# Point mutations in a minibinder against small nuclear ribonucleoprotein G

The target is small nuclear ribonucleoprotein G from Pentapetalae, an Sm protein of the spliceosome. Its binding site consists mainly of β-strands and adjoining loops. The starting design, a 72-residue minibinder, pairs a strand with one of the target's and lays two helices alongside.

Target sequence: MSRSGQPPDLKKYMDKQLQIKLNANRTVVGTLRGFDQFMNLVIDNTVEVNGDEKIDIGMVVIRGNSVVTVEALEPVPRGQ

Starting binder sequence: QRIIAKSFEEAQKILDALFELNGGPDVIPIPESSPEKKKAYIELFRIFEELRKDPNKEFDLTETMKFILANQ

The predicted pose of the binder on its target:
Amino acid sequence: MSRSGQPPDLKKYMDKQLQIKLNANRTVVGTLRGFDQFMNLVIDNTVEVNGDEKIDIGMVVIRGNSVVTVEALEPVPRGQ
Amino acid sequence: QRIIAKSFEEAQKILDALFELNGGPDVIPIPESSPEKKKAYIELFRIFEELRKDPNKEFDLTETMKFILANQ
């Protein structure tokens, strides 16, 4: 599914579970509910993963300047 | 009083202010007990995306900001 180097259009990832890597080697997994062109994100049912620990942190707004990568954990919608 | 987002820059200033109001963290938790705030944050981001695509649109954020700013 992955497209290289072009994260500004997350529309096809709406309502999909994503793995999001943040600064300081933080990783969260959750469902995309909103975004903007700077990758500020609204993520629902968010779990922060730290090694073997998983912490439920609910719905969060993530500052885009902290986002390193976004990866879909489900199939992204077809074109047509 | 009405809050109208008339440009992408004005809309992004609102979001920046919300991060600062919450103490400057990279992650703002939204209380599970407030479905109105959850809806309001989702709506705010929808509006920001619409303004990015069409800068000539105007959106009334008055109700949305009421819920976002309520007692927090």

All structures and effects on binding are computed estimates, untested by experiment. Each trial mutates one binder residue in the parent sequence, meaning the best design so far.

Trial 1. Phe19, in the first helix, rests against target Val61, Ile62 and Arg63 and is mutated to Gln. With this mutation, the binder is predicted to bind worse, and the parent sequence stands. The variant has no reliable modeled pose, but a smaller, polar amide probably cannot replace the ring's packing.

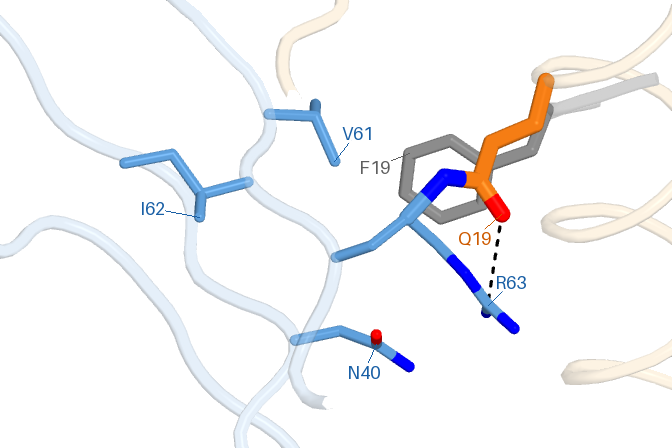
Phe19 (gray) to Gln (orange), with target Asn40, Val61, Ile62 and Arg63 in blue. Throughout, dashed lines are the polar contacts of just the one model drawn; some don't hold up in repeat predictions, and the text doesn't count them.

Trial 2. Phe48, in the second helix, grazes target Asp36 and is mutated to Tyr. The change seems to hurt predicted binding and is dropped. The model cannot place this variant with confidence, so the cost of the added hydroxyl is unexplained.

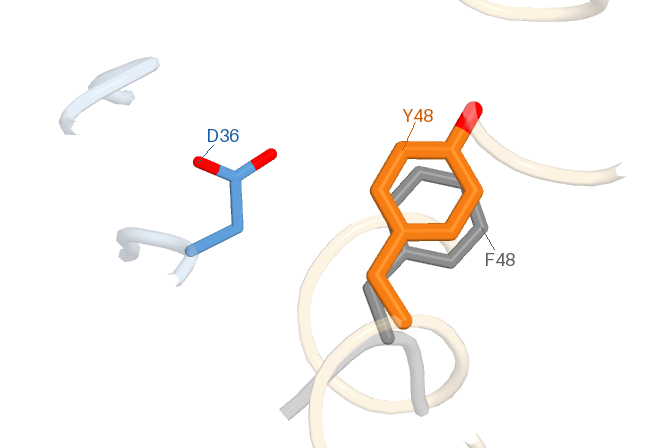
Phe48 to Tyr, beside target Asp36.

Trial 3. Gln12 to Leu replaces a first-helix residue that hydrogen bonds to target Asp36 and lies against Phe38. Due to this mutation, the computed interaction is undermined, and Gln stays. The new contacts are uncertain, but Leu cannot hydrogen bond through its side chain and may be a poor neighbor for a carboxylate.

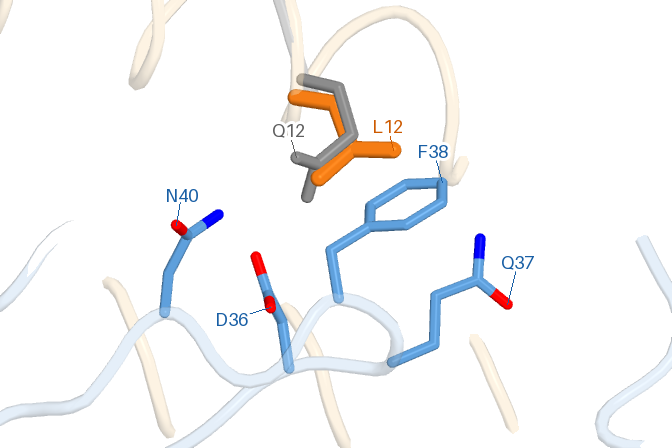
Gln12 to Leu, with target Asp36, Gln37, Phe38 and Asn40.

Trial 4. Phe19 to Tyr adds a hydroxyl to the ring that covers target Val61, Ile62 and Arg63. The call is that predicted binding is down, so Phe is retained. No dependable structure is available to show why.

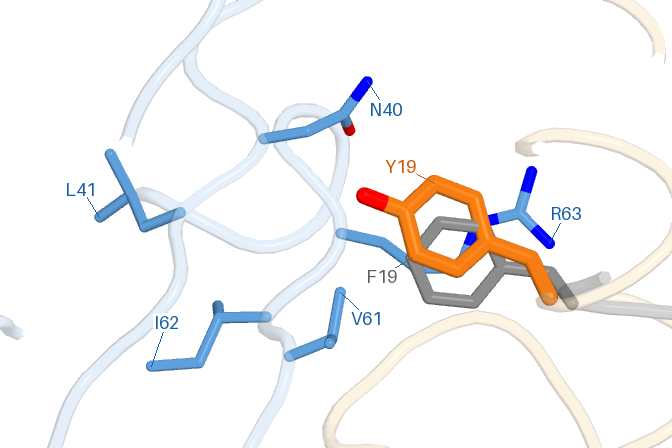
Phe19 to Tyr, with target Asn40, Leu41, Val61, Ile62 and Arg63.

Trial 5. Pro29, in the binder's strand, makes only faint contact with target Met59 and Val60 and is mutated to Glu. With Glu here, the binder is expected to bind better, and the variant becomes the parent sequence. Glu29 lies against target Ile57 and Val60. This packing may contribute, as may the removal of proline, whose ring fits poorly in a regular β-strand.

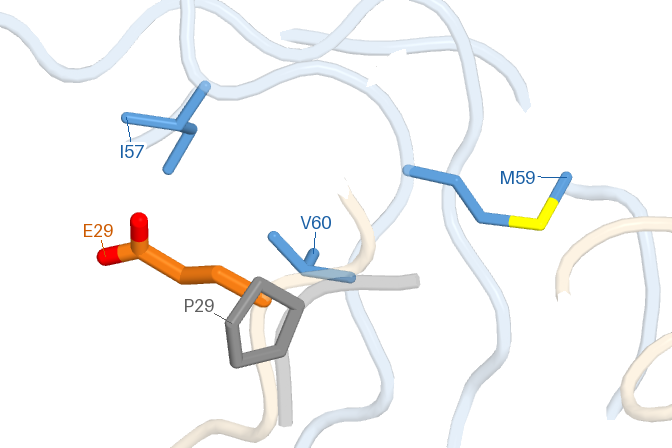
Pro29 to Glu, alongside target Ile57, Met59 and Val60.

Trial 6. Phe45 to Val shrinks a second-helix residue that covers target Gly34, Phe35, Asp36, Asn40, Val42 and Val61. The change seems to hurt predicted binding severely and is discarded. The variant's placement is unreliable, but Val is probably too small to span this broad patch, and it also favors helices less.

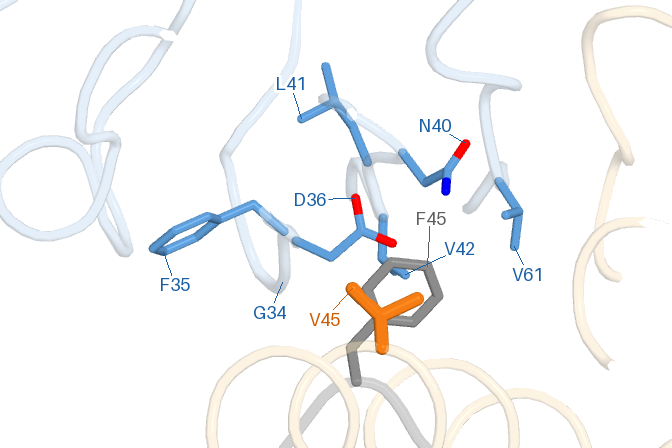
Phe45 to Val, with target residues including Gly34, Phe35, Asn40, Val42 and Val61.

Trial 7. Ile30, in the strand, meets target Met59 through both a backbone hydrogen bond and packing, and is mutated to Leu. Owing to this mutation, the modeled interaction is weakened, and Ile stays. Leu30 keeps both contacts and adds one with target Val61, so the contacts do not explain the loss. One possibility is that β-branched Ile supports the strand better.

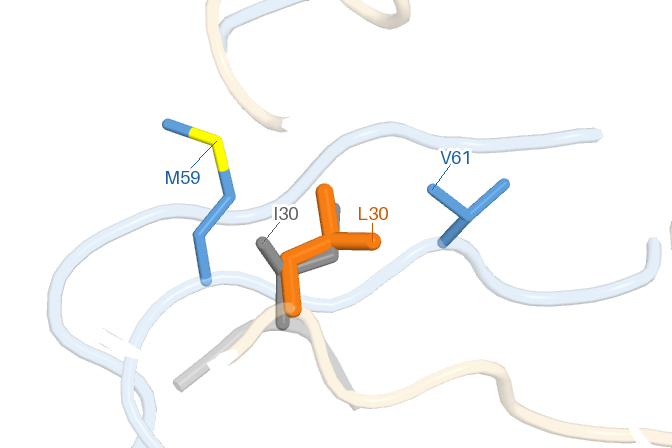
Ile30 to Leu, next to target Met59 and Val61.

Trial 8. Phe48 to Met exchanges the ring that skims target Asp36 for a flexible chain. Here predicted binding is up, and Met48 enters the parent sequence. It settles against Asp36, perhaps adapting to a space that suits the rigid rings of Phe and Tyr less well. Elsewhere, one like-charge pairing is traded for another: binder Lys53 no longer sits near target Lys11, while binder Glu32 approaches target Asp44.

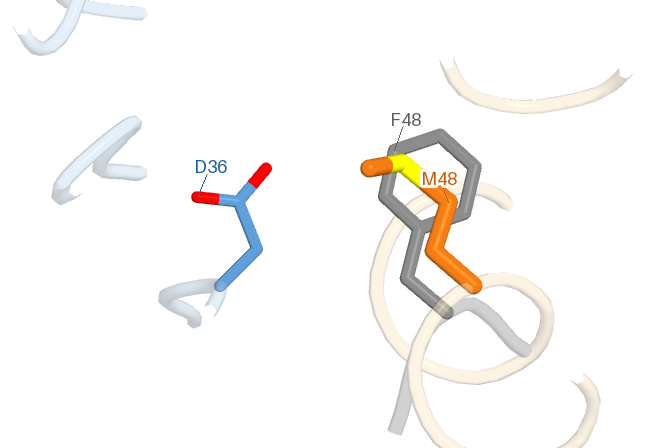
Phe48 to Met, beside target Asp36.

Trial 9. Ser34, a loop residue with no persistent target contact, is mutated to Gln. With this mutation, the binder is predicted to bind better, and Gln34 is carried forward. It makes no lasting contact either, so the benefit may be indirect, possibly through the shape of the loop.

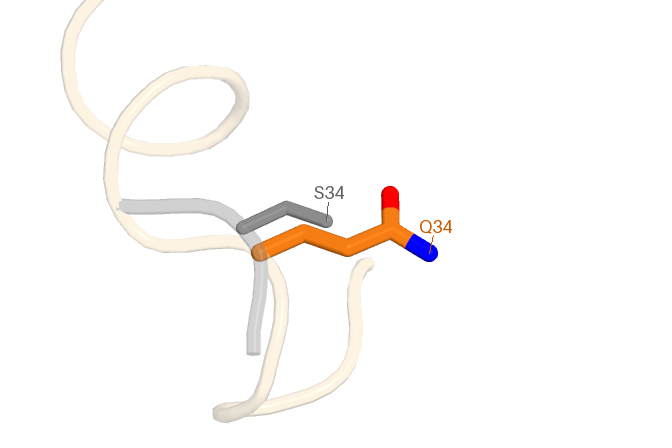
Ser34 to Gln, with no target residue near enough to show.

Trial 10. Glu32 to Leu alters a loop residue that touches target Gly58 and lies near the like charge of Asp44. The change appears to hurt modeled binding and is not kept. Leu32 still touches Gly58 and removes the charge pairing. A hydrophobic side chain may be poorly suited to these polar surroundings.

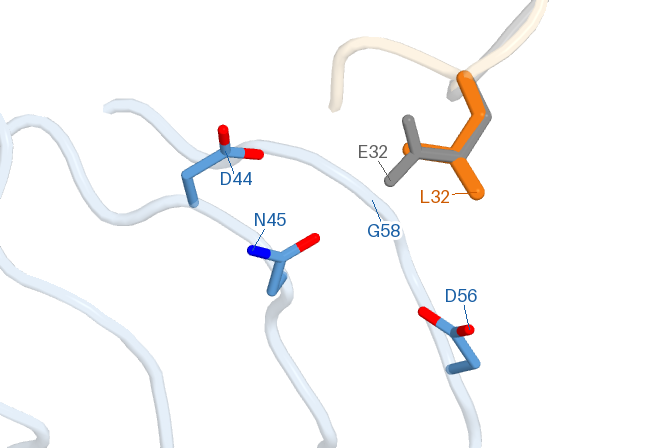
Glu32 to Leu, with target Asp44, Asn45, Asp56 and Gly58.

Trial 11. Phe19 to Tyr is tried again, now alongside Glu29, Gln34 and Met48, with the original ring still against target Val61, Ile62 and Arg63. The computed interaction is essentially undisturbed, and Phe remains. Tyr19 preserves the packing and adds hydrogen bonds to target Asn40 and the backbone of Ile62 and Arg63. These may only repay the cost of taking the hydroxyl out of water. The contrast with trial 4 suggests that tolerance of Tyr depends on the rest of the binder.

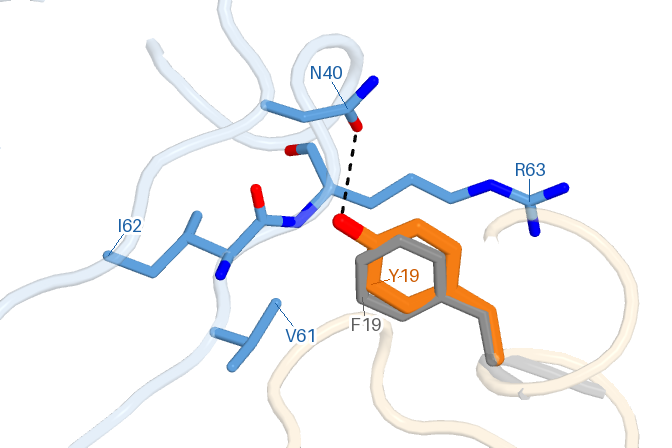
Phe19 to Tyr, with target Asn40, Val61, Ile62 and Arg63.

Trial 12. Lys38, in the second helix, forms a salt bridge with target Asp44, leans on Met59 and is mutated to Phe. The call is that predicted binding is sharply down, and Lys stays. Phe38 touches target Arg33, Val42, Ile43, Asp44 and Met59, but the salt bridge is gone. Among other shifts, binder Glu32 leaves target Gly58, and binder Ile42 moves from target Met59 to Val42. Wider packing apparently cannot offset the lost charge pair and displaced neighbors.

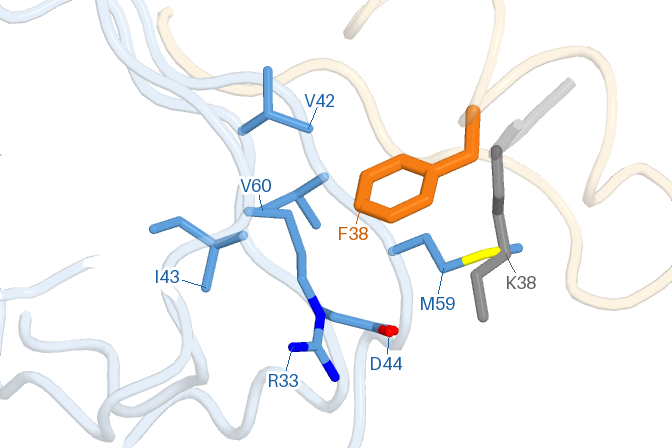
Lys38 to Phe, with target Arg33, Val42, Ile43, Asp44, Met59 and Val60.

Trial 13. Ile42 to Trp enlarges a second-helix residue that contacts target Arg33 and Met59. With Trp here, the binder is expected to bind far worse, and the parent sequence is unchanged. Trp42 retains only the Arg33 contact, and binder Glu32 loses touch with target Gly58. The indole is probably too bulky to sit against Met59 as Ile does.

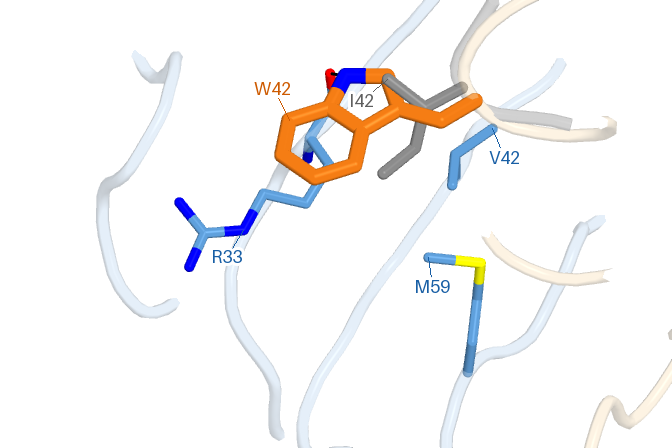
Ile42 to Trp, near target Arg33, Val42 and Met59.

Trial 14. Ile28, in the strand, both packs against target Val61 and hydrogen bonds to its backbone, and is mutated to Val. The change seems to hurt predicted binding greatly and is dropped. Val28 keeps the backbone bond but loses the packing, suggesting that the reach given by one extra carbon matters here.

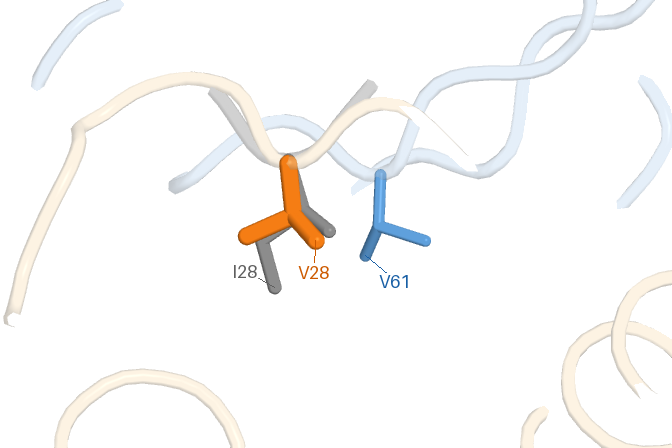
Ile28 to Val, beside target Val61.

Trial 15. Asp26 to Leu changes a loop residue that shares a backbone hydrogen bond with target Arg63 and touches Ser66. Due to this mutation, the modeled interaction is undermined, and Asp is retained. Leu26 keeps both contacts, but binder Val27 no longer rests on target Val60. That loss may be responsible, along with the removal of a negative charge near Arg63.

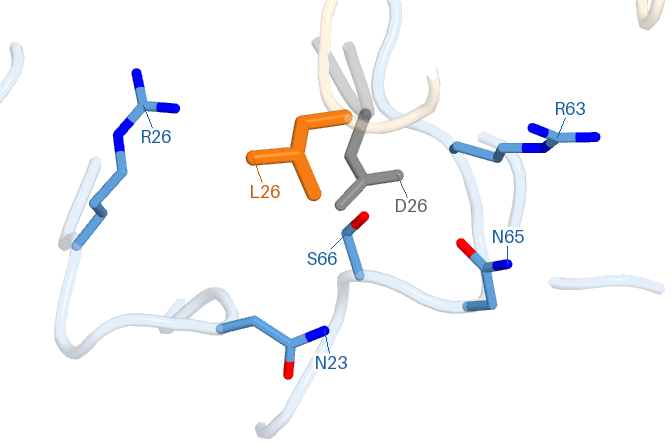
Asp26 to Leu, with target Asn23, Arg26, Arg63, Asn65 and Ser66.

Trial 16. Pro25, a loop residue without a consistent target contact, is mutated to Ala. Here computed binding is up, and Ala25 joins the parent sequence. It only brushes target Arg63, but its neighbor, binder Asp26, gains a salt bridge to that arginine. Removing proline's constraint plausibly lets the loop bring the two charges together.

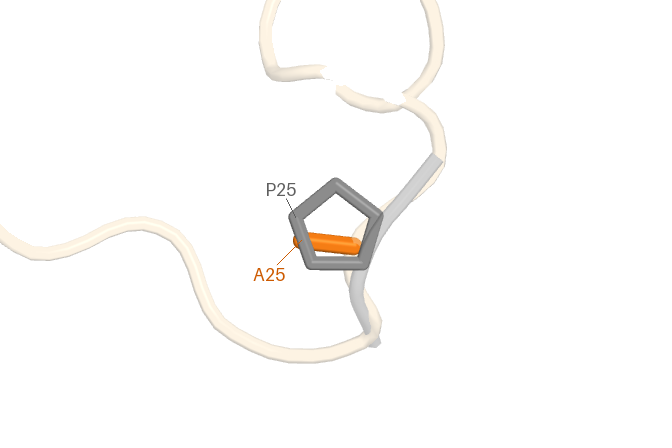
Pro25 to Ala, with no target residue close enough to appear.

Trial 17. Glu32, still against target Gly58 and near Asp44, is mutated to Ser. With this mutation, the binder is predicted to bind about equally well, so Glu stays. Ser32 removes the like-charge pairing but scarcely reaches Gly58. The two effects may cancel, or both may be minor.

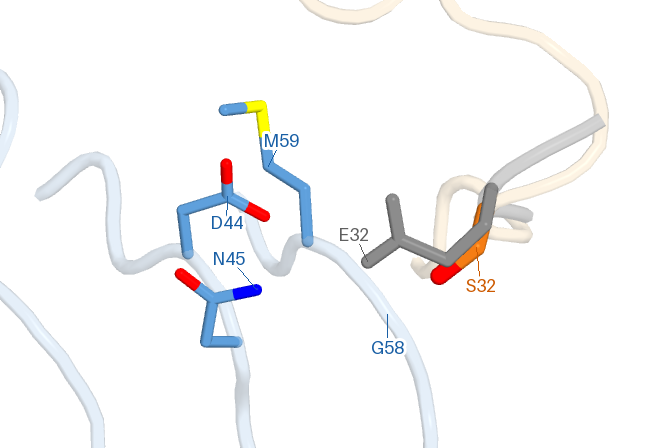
Glu32 to Ser, with target Asp44, Asn45, Gly58 and Met59.

Trial 18. Phe8 to Tyr modifies a first-helix ring that lies against target Gln37 and Phe38. The change seems to do little to predicted binding and is not adopted. Tyr8 keeps both contacts, and binder Gln12 regains a hydrogen bond to target Asp36. The ring common to both residues probably supplies what this position needs.

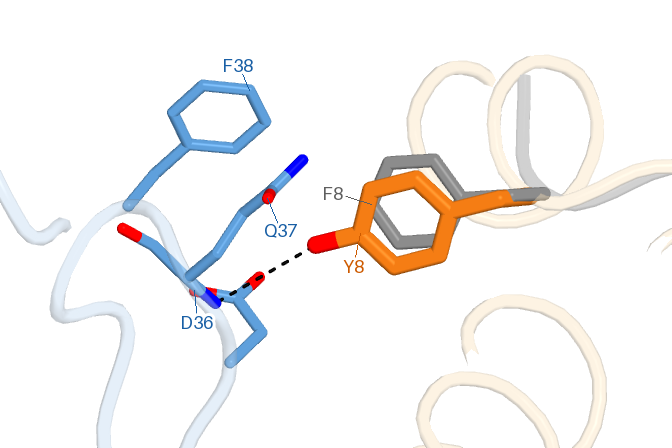
Phe8 to Tyr, near target Asp36, Gln37 and Phe38.

The best design is that of trial 16, combining Pro25 to Ala, Pro29 to Glu, Ser34 to Gln and Phe48 to Met. It is predicted to bind far better than the start, and its interface is modeled with confidence.

Final binder sequence: QRIIAKSFEEAQKILDALFELNGGADVIEIPESQPEKKKAYIELFRIMEELRKDPNKEFDLTETMKFILANQ

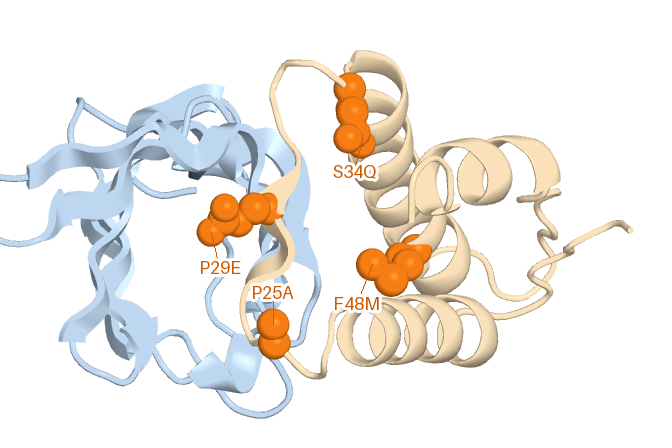
The final complex, with the target in pale blue, the binder in pale orange and the mutated side chains as orange spheres.

The predictions favor a binder whose backbone pairs with target Met59, Val61 and Arg63, with Ile at binder positions 28 and 30; even Val at 28 or Leu at 30 is disfavored. Nearby, they prefer Ala25 and Glu29 to proline. On the helices, they favor a large ring at 45, Phe at 19, Phe or Tyr at 8, compact Ile at 42 and flexible Met at 48.

They also favor polar partners for the target's charges: binder Lys38 for target Asp44, binder Asp26 for target Arg63, and binder Gln12 near target Asp36. In the loop after the strand, Glu or Ser suits position 32, and Gln is preferred at 34. The changes to avoid are hydrophobic replacements at 12, 26 and 32 and, most of all, trading Lys38 for an aromatic ring, crowding position 42, or shrinking the side chains at 28 and 45.